# Antibody substitutions at the surface of an archaeal AsnC/Lrp domain

Target, the ligand-binding domain of an archaeal AsnC/Lrp transcription regulator: MKKCKGMRAVILLRCSPGKYRKVAREIKNLSEDILVFPILGRWDVFVKTKIDNLNELREILGKIMKIGSIEESETLIEMEV

Starting antibody Fv: VH: QVQLVQSGAEVKKPGSSVKVSCKASGGTFSRAFISWVRQAPGQGLEWMGWIDPSFGDTNYAQKFQGRVIITADESSNTAYMELNSLKSEDTAVYYCAKIPYSLLLSSPSKNDRNQAIWGQGTMVTVSS VL: DIVLTQTPLSLPVSLGDQASISCRSSQSLLRSEGFNSLHWYLQKPGQSPKLLIYKASNRDSGVPDRFSGSGSGTDFTLKISRVEAEDLGVYFCSQMDEDERTTFGAGTKLELK

Backbone model:
């Protein structure tokens, strides 16, 4: 069923060794509404948030990328269907 | 204002266990560690361990590893510390403390008033 | 474990005196994030500890400006510019390492002469 409000964005992060818990906490501290948890595999931290526009996504990404110990990120945006 | 309310005083025999509760009122445990610290009569503060309720992970001081279990129930905003195989040396006041992420992180918190807040303490007396 | 050594262990004062308490760490407390993870608490008689200074130099909300913290790395100082009766009690420094494991100094008892 198509959502009526906001788009969801997923941000996948690869972190420096041993730093994924600290990164997850930093992201959780940005907002209680952000879903964040560590994951196994190629990526270390999963982030999901709702956005109203791409400028909001850029602001969230900017805050996340200022957190130290992030080596790589990939952003996926919910497709409008 | 967040307050931490701990369970009441306990008298225990050596070899038994104690489980102390710590309930947050006026707020949640979100974005914080719950840390447990004890103080023997006339002595200093001794850290026992923490739990991060948001992620469920724990870390224990080496001295208590194997004897302490720290848990949290987010639905009831309550954390617990269980200390097993009690000895007379475990006689102390046991405190829980909410340690906000802002004390742990480089980023300024959007809420600079999130302070470390301590419970009132729970006296546990271990005597034969 | 990181050891915190406080000096002095007992600090007798008269009201109105300046007081200075030292906390020395066995390892640098400067985190990779660029702050010193050193905090100061006051425990008044019969009370729980209360946060005074966090991250070496930041006063907690409601803490009077006569309290100041300074230092970096391994050497830290808490100063009280003019001691008042409400300042009496035991002062603890505390640190949290990169895994948030915590240790405390032994405490400094601020008491009247």
């Amino acid at each position: 069923m198509k959502k009526c409000k906001g788009m969801r964005a997923v941000i996948l992060l690869r972190c420096s060794p041993g730093k994924y818990r600290k990164v997850a906490r930093e992201i959780k501290n940005l907002s209680e509404d952000i879903l964040v948890f560590p994951i196994l595999g190629r990526w270390d931290v999963f982030v999901k948030t709702k956005i109203d526009n791409l400028n909001e996504l850029r602001e969230i990404l900017g805050k996340i990328m200022k957190i130290g110990s992030i080596e790589e990120s990939e952003t996926l945006i919910e497709m409008e269907v | 204002q967040v307050q931490l309310v701990q369970s009441g005083a306990e008298v225990k025999k050596p070899g038994s266990s104690v489980k102390v509760s710590c309930k947050a009122s006026g707020g949640t445990f979100s974005r914080a560690f719950i840390s447990w610290v004890r103080q023997a009569p006339g002595q200093g503060l001794e850290w026992m361990g923490w739990i991060d309720p948001s992620f469920g992970d724990t870390n224990y001081a080496q001295k208590f590893q194997g004897r302490v279990i720290i848990t949290a129930d987010e639905s009831s905003n309550t954390a617990y510390m269980e200390l097993n195989s009690l000895k007379s040396e475990d006689t102390a006041v046991y405190y829980c403390a909410k340690i906000p992420y802002s004390l742990l992180l480089s980023s300024p918190s959007k809420n600079d008033r999130n302070q470390a807040i301590w419970g009132q303490g729970t006296m546990v007396t271990v005597s034969s | 474990d990181i050891v915190l050594t406080q000096t002095p262990l007992s600090l007798p004062v008269s009201l109105g005196d300046q007081a200075s308490i030292s906390c020395r760490s066995s390892q640098s407390l400067l985190r990779s994030e660029g702050f010193n993870s050193l905090h100061w608490y006051l425990q008044k008689p019969g009370q729980s500890p209360k946060l005074l200074i966090y991250k070496a130099s930041n006063r907690d909300s409601g803490v009077p400006d006569r309290f100041s913290g300074s230092g970096s790395g391994t050497d830290f100082t808490l100063k009280i510019s003019r001691v008042e009766a409400e300042d009496l009690g035991v002062y603890f420094c505390s640190q949290m390492d990169e895994d948030e494991r915590t240790t405390f100094g032994a405490g400094t008892k601020l008491e009247l002469k």

The site centered on a target helix bearing R21, K22, A24, R25, E26, K28 and N29, with loop residue E32 and strand residues V36 and P38 nearby. Antibody residues are marked heavy or light and numbered sequentially along each chain; unmarked residues belong to the target.

All structures were modeled, and every statement about binding is a prediction from a computed interface score, not a measurement. Each design was built from, and compared with, the best one so far, called the incumbent.

## 1. Heavy R31->S + light E100->I

In the starting design, heavy R31 of CDR-H1 lay against K28, N29 and E32, hydrogen-bonded to the N29 backbone and formed a salt bridge with E32. Light E100 grazed K22. Predicted binding was reduced. Serine only brushed K28, isoleucine made no steady contact, and light E98 lost its salt bridge to K22. Serine probably lacked the reach and charge to replace arginine, although either substitution could have contributed.

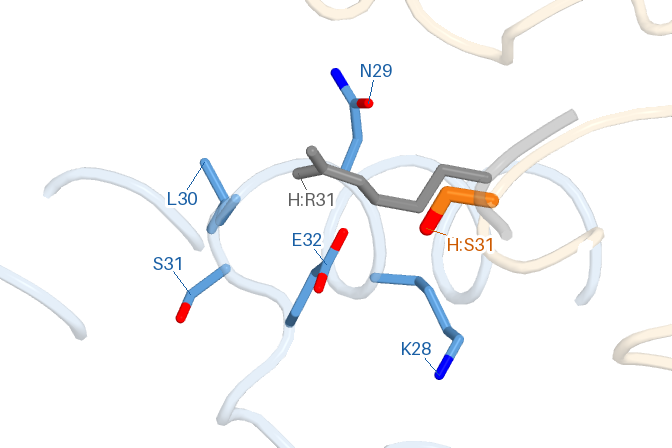
Heavy R31->S beside K28, N29 and E32, with the old side chain gray, the new one orange and target residues blue. Only one of the repeated predictions is pictured each time, with dashes for its possible hydrogen bonds; a bond that most other predictions lack is treated as absent in the text.

## 2. Heavy D52->Y + heavy S106->R + light E100->V

Heavy D52 of CDR-H2 formed a salt bridge with R25, while heavy S106 and light E100 just reached E26 and K22, respectively. The design was far inferior by the score. It could not be placed reliably on the target, so its contacts were unknown. Exchanging two acids for neutral residues while adding an arginine plausibly suited this largely basic helix poorly.

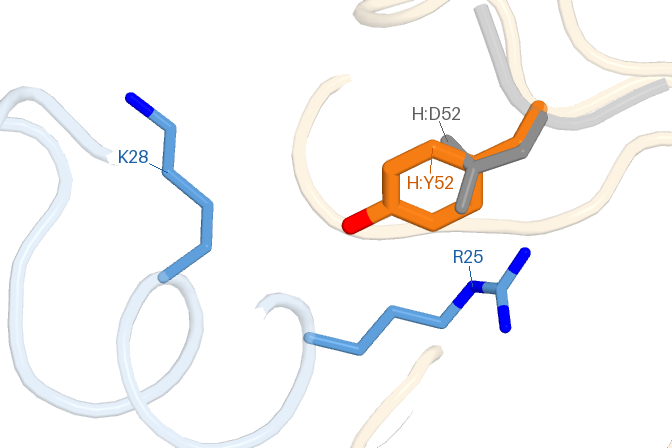
Heavy D52->Y near R25 and K28, with the variant laid onto the incumbent's pose.

## 3. Heavy F33->L + heavy Y101->R

Heavy F33 rested on R25, and heavy Y101 of CDR-H3 covered R25, K28 and N29. Predicted affinity decreased sharply, and no dependable binding pose emerged. Aromatic rings offer broad surfaces to long arginine and lysine side chains. Removing both rings and introducing a positive charge may have undermined that packing.

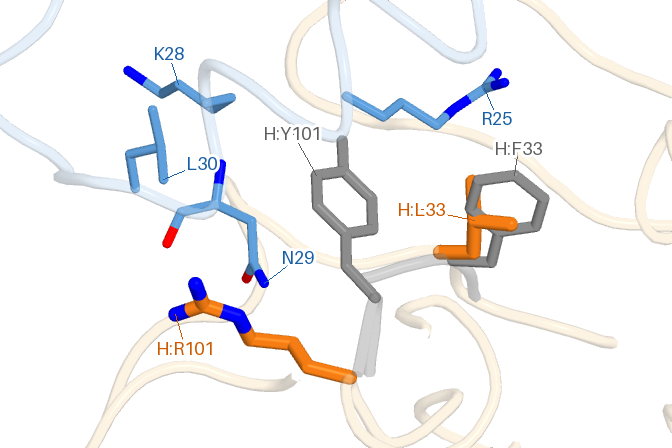
Heavy Y101->R + heavy F33->L near R25, K28 and N29, with the variant superimposed on the incumbent's pose.

## 4. Heavy D57->Q + heavy K110->V + light R31->Q

Heavy D57 formed salt bridges with R21 and R25, heavy K110 had no steady partner, and light R31 sat near the like-charged K22. The substitutions were predicted to be tolerated, with no clear gain, so the incumbent stayed.

Heavy Q57 hydrogen-bonded to R25 and light Q31 to K22, while heavy V110 remained out of contact. Light S32 and E33 engaged K19, and heavy F55 reached F37, but heavy Y101 left N29 and light E98 lost its bridge to K22. The new contacts and relief of repulsion may have offset the losses.

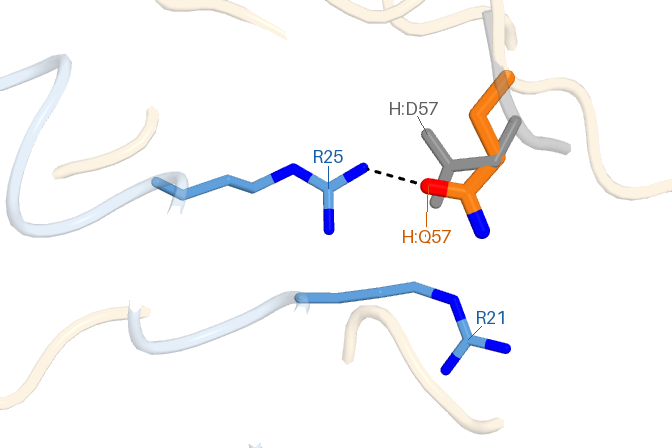
Heavy D57->Q beside R21 and R25.

## 5. Heavy R31->Q + heavy Y101->F

Heavy R31 bridged to E32 and shared K28 and N29 with heavy Y101, which also covered R25. This pair was computed to be unfavorable. Phenylalanine preserved the ring's packing, and glutamine retained the packing of arginine while hydrogen-bonding to the K28 and N29 backbone. The missing E32 salt bridge was therefore a likely cost, although light E33 also approached the like-charged E26.

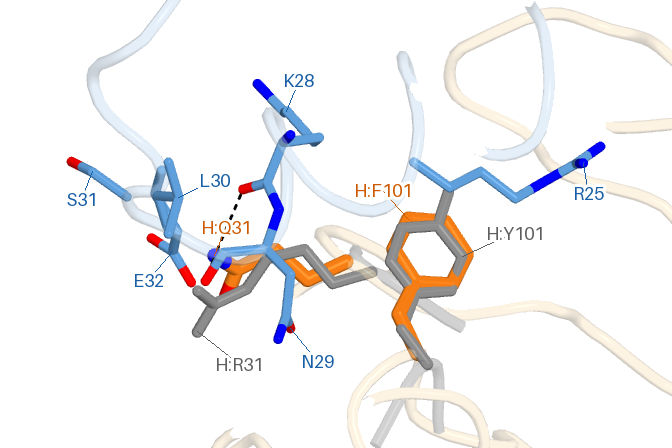
Heavy R31->Q + heavy Y101->F beside R25, K28, N29 and E32.

## 6. Heavy R31->N + heavy F55->Y

Heavy R31 spanned K28, N29 and E32, while heavy F55 nestled among A24, R25, V36 and P38. Predicted affinity decreased. Asparagine kept only the packing on K28, and tyrosine lost A24 and V36. The added hydroxyl may have fitted this nonpolar patch poorly, but the loss of arginine could also account for the result.

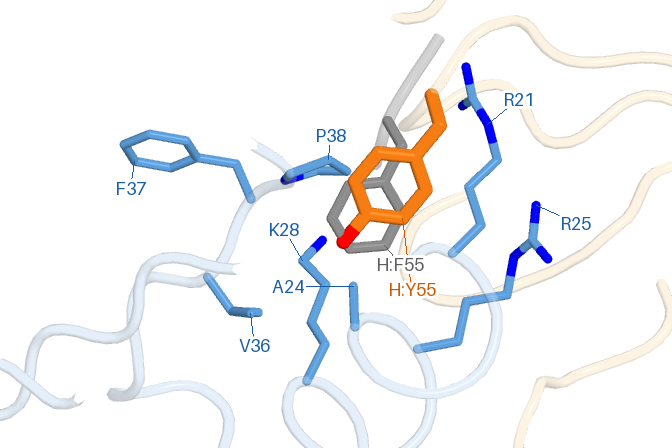
Heavy F55->Y near A24, R25, V36 and P38.

## 7. Heavy R31->W + heavy L105->H

Heavy R31 supplied a charged partner for E32, and heavy L105 lay against E26 and N29. The combination was predicted to be severely damaging. The model gave no trustworthy pose from which to read new contacts. Tryptophan cannot form a salt bridge and histidine is more polar than leucine, so both contact regions may have suffered.

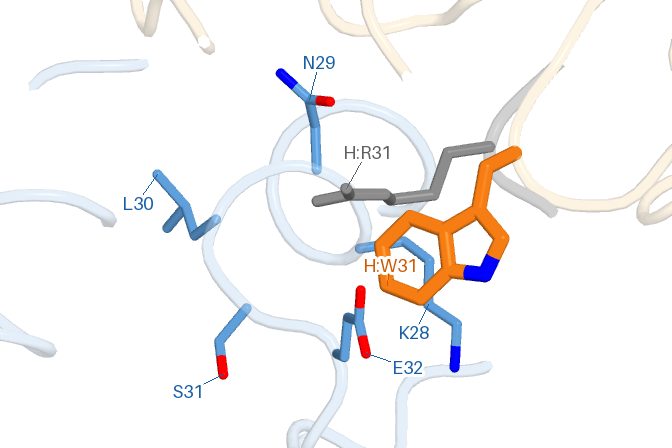
Heavy R31->W near K28, N29 and E32.

## 8. Heavy S107->T + heavy K110->D + light E33->D

Heavy S107 hydrogen-bonded to E26, heavy K110 made no lasting contact, and light E33 grazed K22. The design was superior by the score and became the incumbent, carrying all three substitutions forward.

Heavy T107 hydrogen-bonded to E26 and N29, partly through its backbone, and packed against E26, L30 and I67. Heavy D110 lay against L30 and S31 and made a backbone-to-backbone hydrogen bond with L30. Light D33 bridged to K22, though it also sat near E26. Threonine's extra methyl and the charge reversal at heavy 110 may have helped seat CDR-H3, but their contributions were not separated.

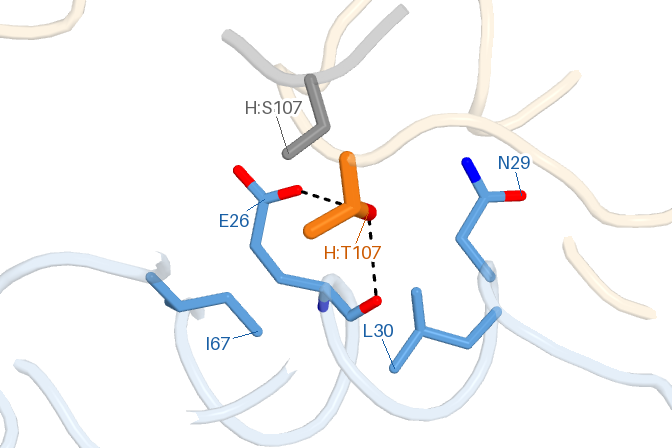
Heavy S107->T beside E26, N29, L30 and I67.

## 9. Heavy W50->D + heavy T107->N

Heavy W50 skimmed R25, while heavy T107 held E26 and N29 and packed on L30 and I67. Relative to the new incumbent, predicted binding was reduced. Aspartate found no steady partner, and asparagine merely brushed E26, N29 and I67. The amide apparently fitted less well than threonine, and an additional acid near R25 did not guarantee a salt bridge.

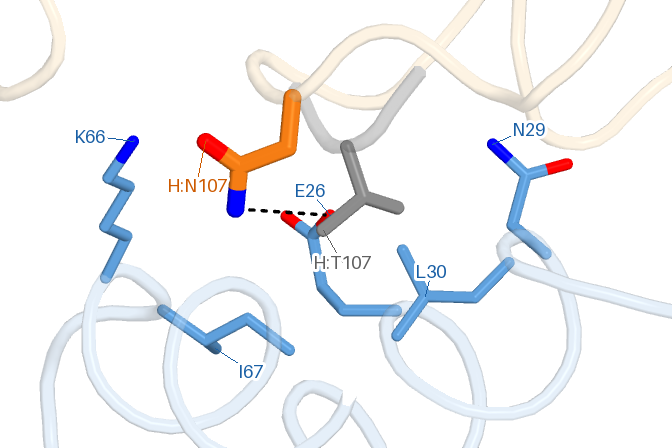
Heavy T107->N near E26, N29, L30 and I67.

## 10. Heavy R31->E + heavy D57->N

Both original residues formed salt bridges, heavy R31 with E32 and heavy D57 with R21 and R25. A large decrease in affinity was predicted, and the pose became uncertain. Glutamate would have faced the like-charged E32. That seemed the likelier problem, since a neutral amide at heavy 57 had been tolerated in design 4, albeit alongside other changes.

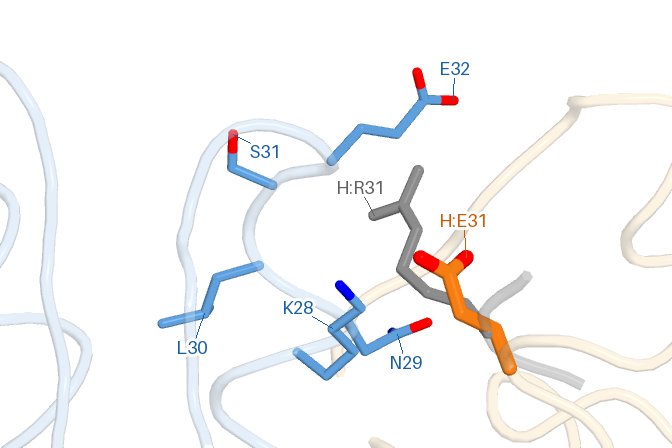
Heavy R31->E near K28, N29 and E32.

## 11. Heavy R31->W + heavy S106->R + heavy T107->K

Heavy R31 engaged K28, N29 and E32. Heavy S106 now hydrogen-bonded to E26, next to the contacts of heavy T107 with E26, N29, L30 and I67. These substitutions were computed to be unfavorable.

The pose shifted, leaving tryptophan on K28 alone and lysine scarcely reaching N29. Heavy R106 bridged to E26 but approached the positive K22, and heavy S30 lost a hydrogen bond to E32. The new salt bridge apparently could not repay the lost close contacts.

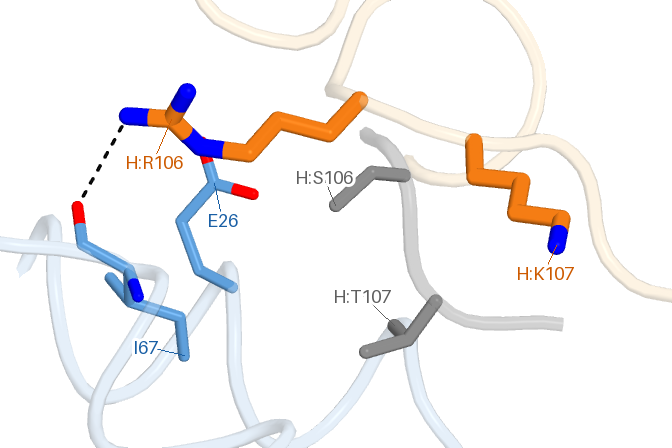
Heavy T107->K + heavy S106->R near E26 and I67, with the incumbent laid onto the new pose.

## 12. Heavy T107->S + heavy D110->K + light D60->Y

Heavy T107 contacted E26, N29, L30 and I67, heavy D110 held L30 and S31, and light D60 had no steady partner. The design was inferior by the score. Serine kept only a hydrogen bond to E26, while neither lysine nor tyrosine engaged the target. Both heavy positions had reverted to their starting residues, which suggested that CDR-H3 supplied at least part of the gain in design 8.

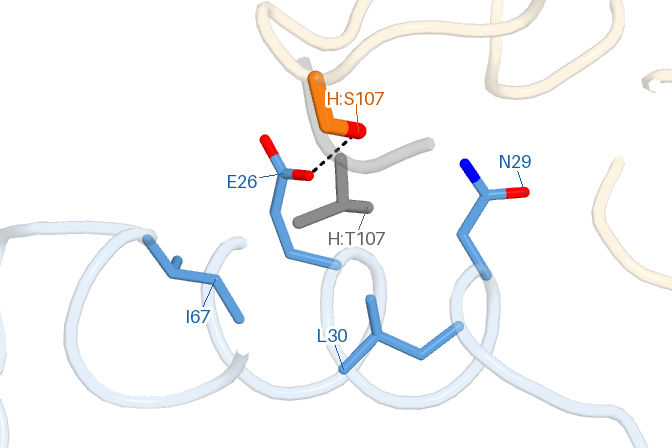
Heavy T107->S beside E26, N29, L30 and I67.

## 13. Heavy D52->E + heavy S102->E + heavy T107->H

Heavy D52 packed on and bridged to R25, heavy S102 hydrogen-bonded to N29, and heavy T107 fitted among E26, N29, L30 and I67. Predicted binding was greatly reduced.

Heavy E52 retained the bridge and light E100 gained one to R25, but heavy F55 and D57 lost their hold on that arginine. Heavy E102 had no steady contact, and histidine only grazed E26 and K66. Larger side chains probably disturbed both loops, even where charge was conserved.

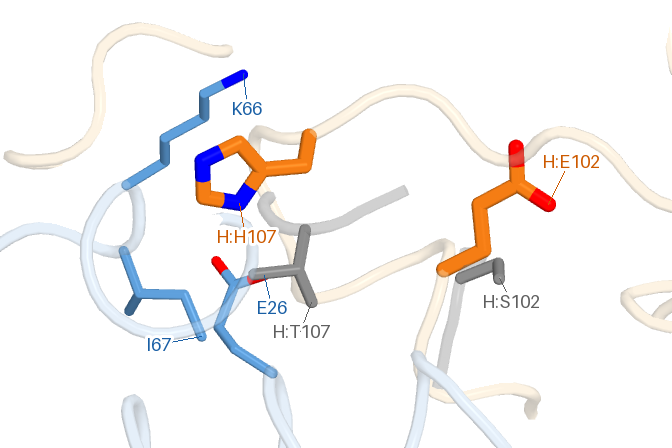
Heavy T107->H + heavy S102->E near E26, K66 and I67, with the incumbent superimposed on the new pose.

## 14. Heavy S106->L + heavy T107->S + heavy P108->S

Heavy S106 and T107 both hydrogen-bonded to E26, with the threonine also reaching N29, L30 and I67. Heavy P108 lightly touched N29 and L30. The set was predicted to be damaging. Heavy L106 and S107 made no steady contacts, and heavy S108 just reached N29. Losing a hydroxyl, a methyl and proline's rigidity together may have loosened the loop.

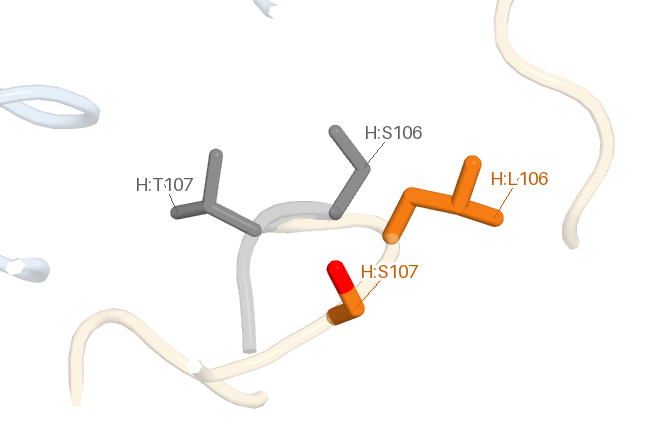
Heavy T107->S + heavy S106->L, with the incumbent laid onto the new pose and no target residue near enough to draw.

## 15. Heavy L105->A + heavy T107->S

Heavy L105 rested on R25 and E26, and heavy T107 combined hydrogen bonds to E26 and N29 with packing on L30 and I67. Predicted binding was essentially unchanged, and the incumbent was retained.

Alanine packed on N29, while serine hydrogen-bonded to E26 and, through its backbone, to N29. Threonine's methyl was thus dispensable in this setting. Serine may have sufficed because it held both polar partners here, unlike in designs 12 and 14.

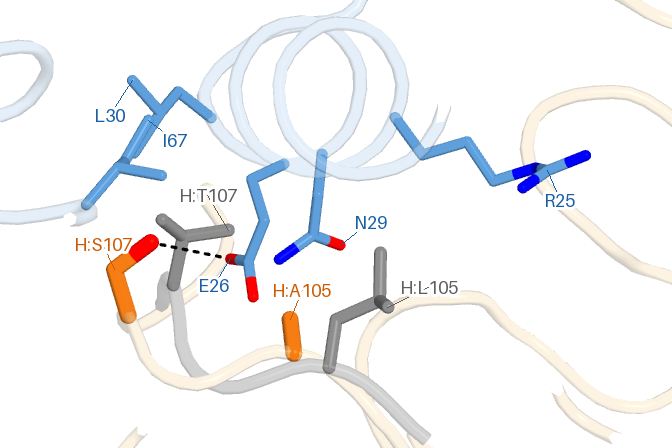
Heavy T107->S + heavy L105->A beside R25, E26, N29, L30 and I67.

## 16. Heavy D57->Q + heavy T107->K

Heavy D57 bridged to R21 and R25, while heavy T107 contacted E26, N29, L30 and I67. Predicted affinity decreased. Glutamine still packed on R21 and hydrogen-bonded to R25, but lysine had no stable partner, and heavy S106 lost its hydrogen bonds to E26. Given design 4, lysine was the more probable cause. Although opposite in charge to E26, it seemed too long for this position.

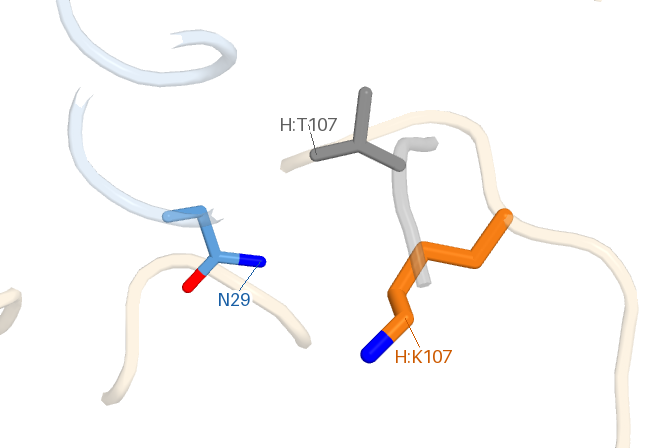
Heavy T107->K near N29, with the incumbent laid onto the new pose.

## 17. Heavy S54->N + light T102->I

Neither heavy S54 in CDR-H2 nor light T102 in CDR-L3 had a steady target contact. The pair was predicted to be advantageous, and this design became the incumbent.

Asparagine only brushed K28, and isoleucine remained out of contact. Elsewhere, heavy R31 gained a hydrogen bond to the K28 backbone and exchanged packing on N29 for S31, while heavy L105 reached N29. The new residues' own contacts did not explain the gain, which may have come from small loop adjustments.

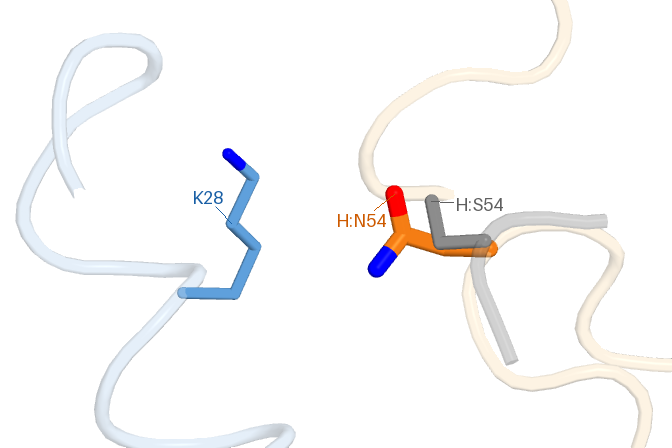
Heavy S54->N beside K28.

## The final design and the target's preferences

Design 17 was the best overall, far superior to the start by the score and with a confidently modeled interface. It carried heavy S54->N + heavy S107->T + heavy K110->D + light E33->D + light T102->I.

Final sequence: VH: QVQLVQSGAEVKKPGSSVKVSCKASGGTFSRAFISWVRQAPGQGLEWMGWIDPNFGDTNYAQKFQGRVIITADESSNTAYMELNSLKSEDTAVYYCAKIPYSLLLSTPSDNDRNQAIWGQGTMVTVSS VL: DIVLTQTPLSLPVSLGDQASISCRSSQSLLRSDGFNSLHWYLQKPGQSPKLLIYKASNRDSGVPDRFSGSGSGTDFTLKISRVEAEDLGVYFCSQMDEDERITFGAGTKLELK

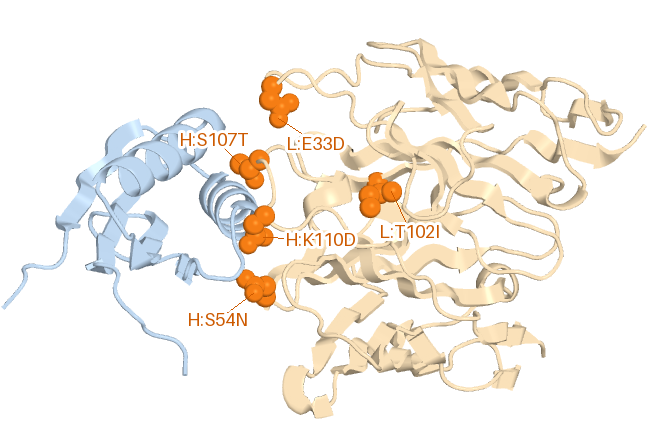
The final complex, with the target pale blue, the antibody pale orange and side chains that differ from the start as orange spheres.

Because substitutions always came in groups, preferences at single positions remained inferences. The predictions favored arginine at heavy 31, long enough to reach the K28 and N29 backbone and charged to pair with E32. Every design that replaced it scored lower. Around R25 they favored aromatic surfaces at heavy 33, 50, 55 and 101, with heavy F55 also covering A24, V36 and P38. Aspartates at heavy 52 and 57 complemented R25, although glutamine at 57 could be accommodated. Light E98 and E100 provided further acidic partners for K22 and R25, respectively.

In CDR-H3, the predictions favored small hydroxyl-bearing residues at heavy 106 and 107, bringing the backbone close to E26 and N29. Threonine at 107 added packing on L30 and I67, though serine sometimes sufficed. Heavy P108 against L30 and K63, and heavy D110 along L30, S31 and E32, extended this surface.

The changes to avoid, by these predictions, were loss or reversal of the charge at heavy 31, removal of the rings and acids around R25 without a suitable replacement, and larger side chains at heavy 106 or 107, even those with a charge complementary to E26.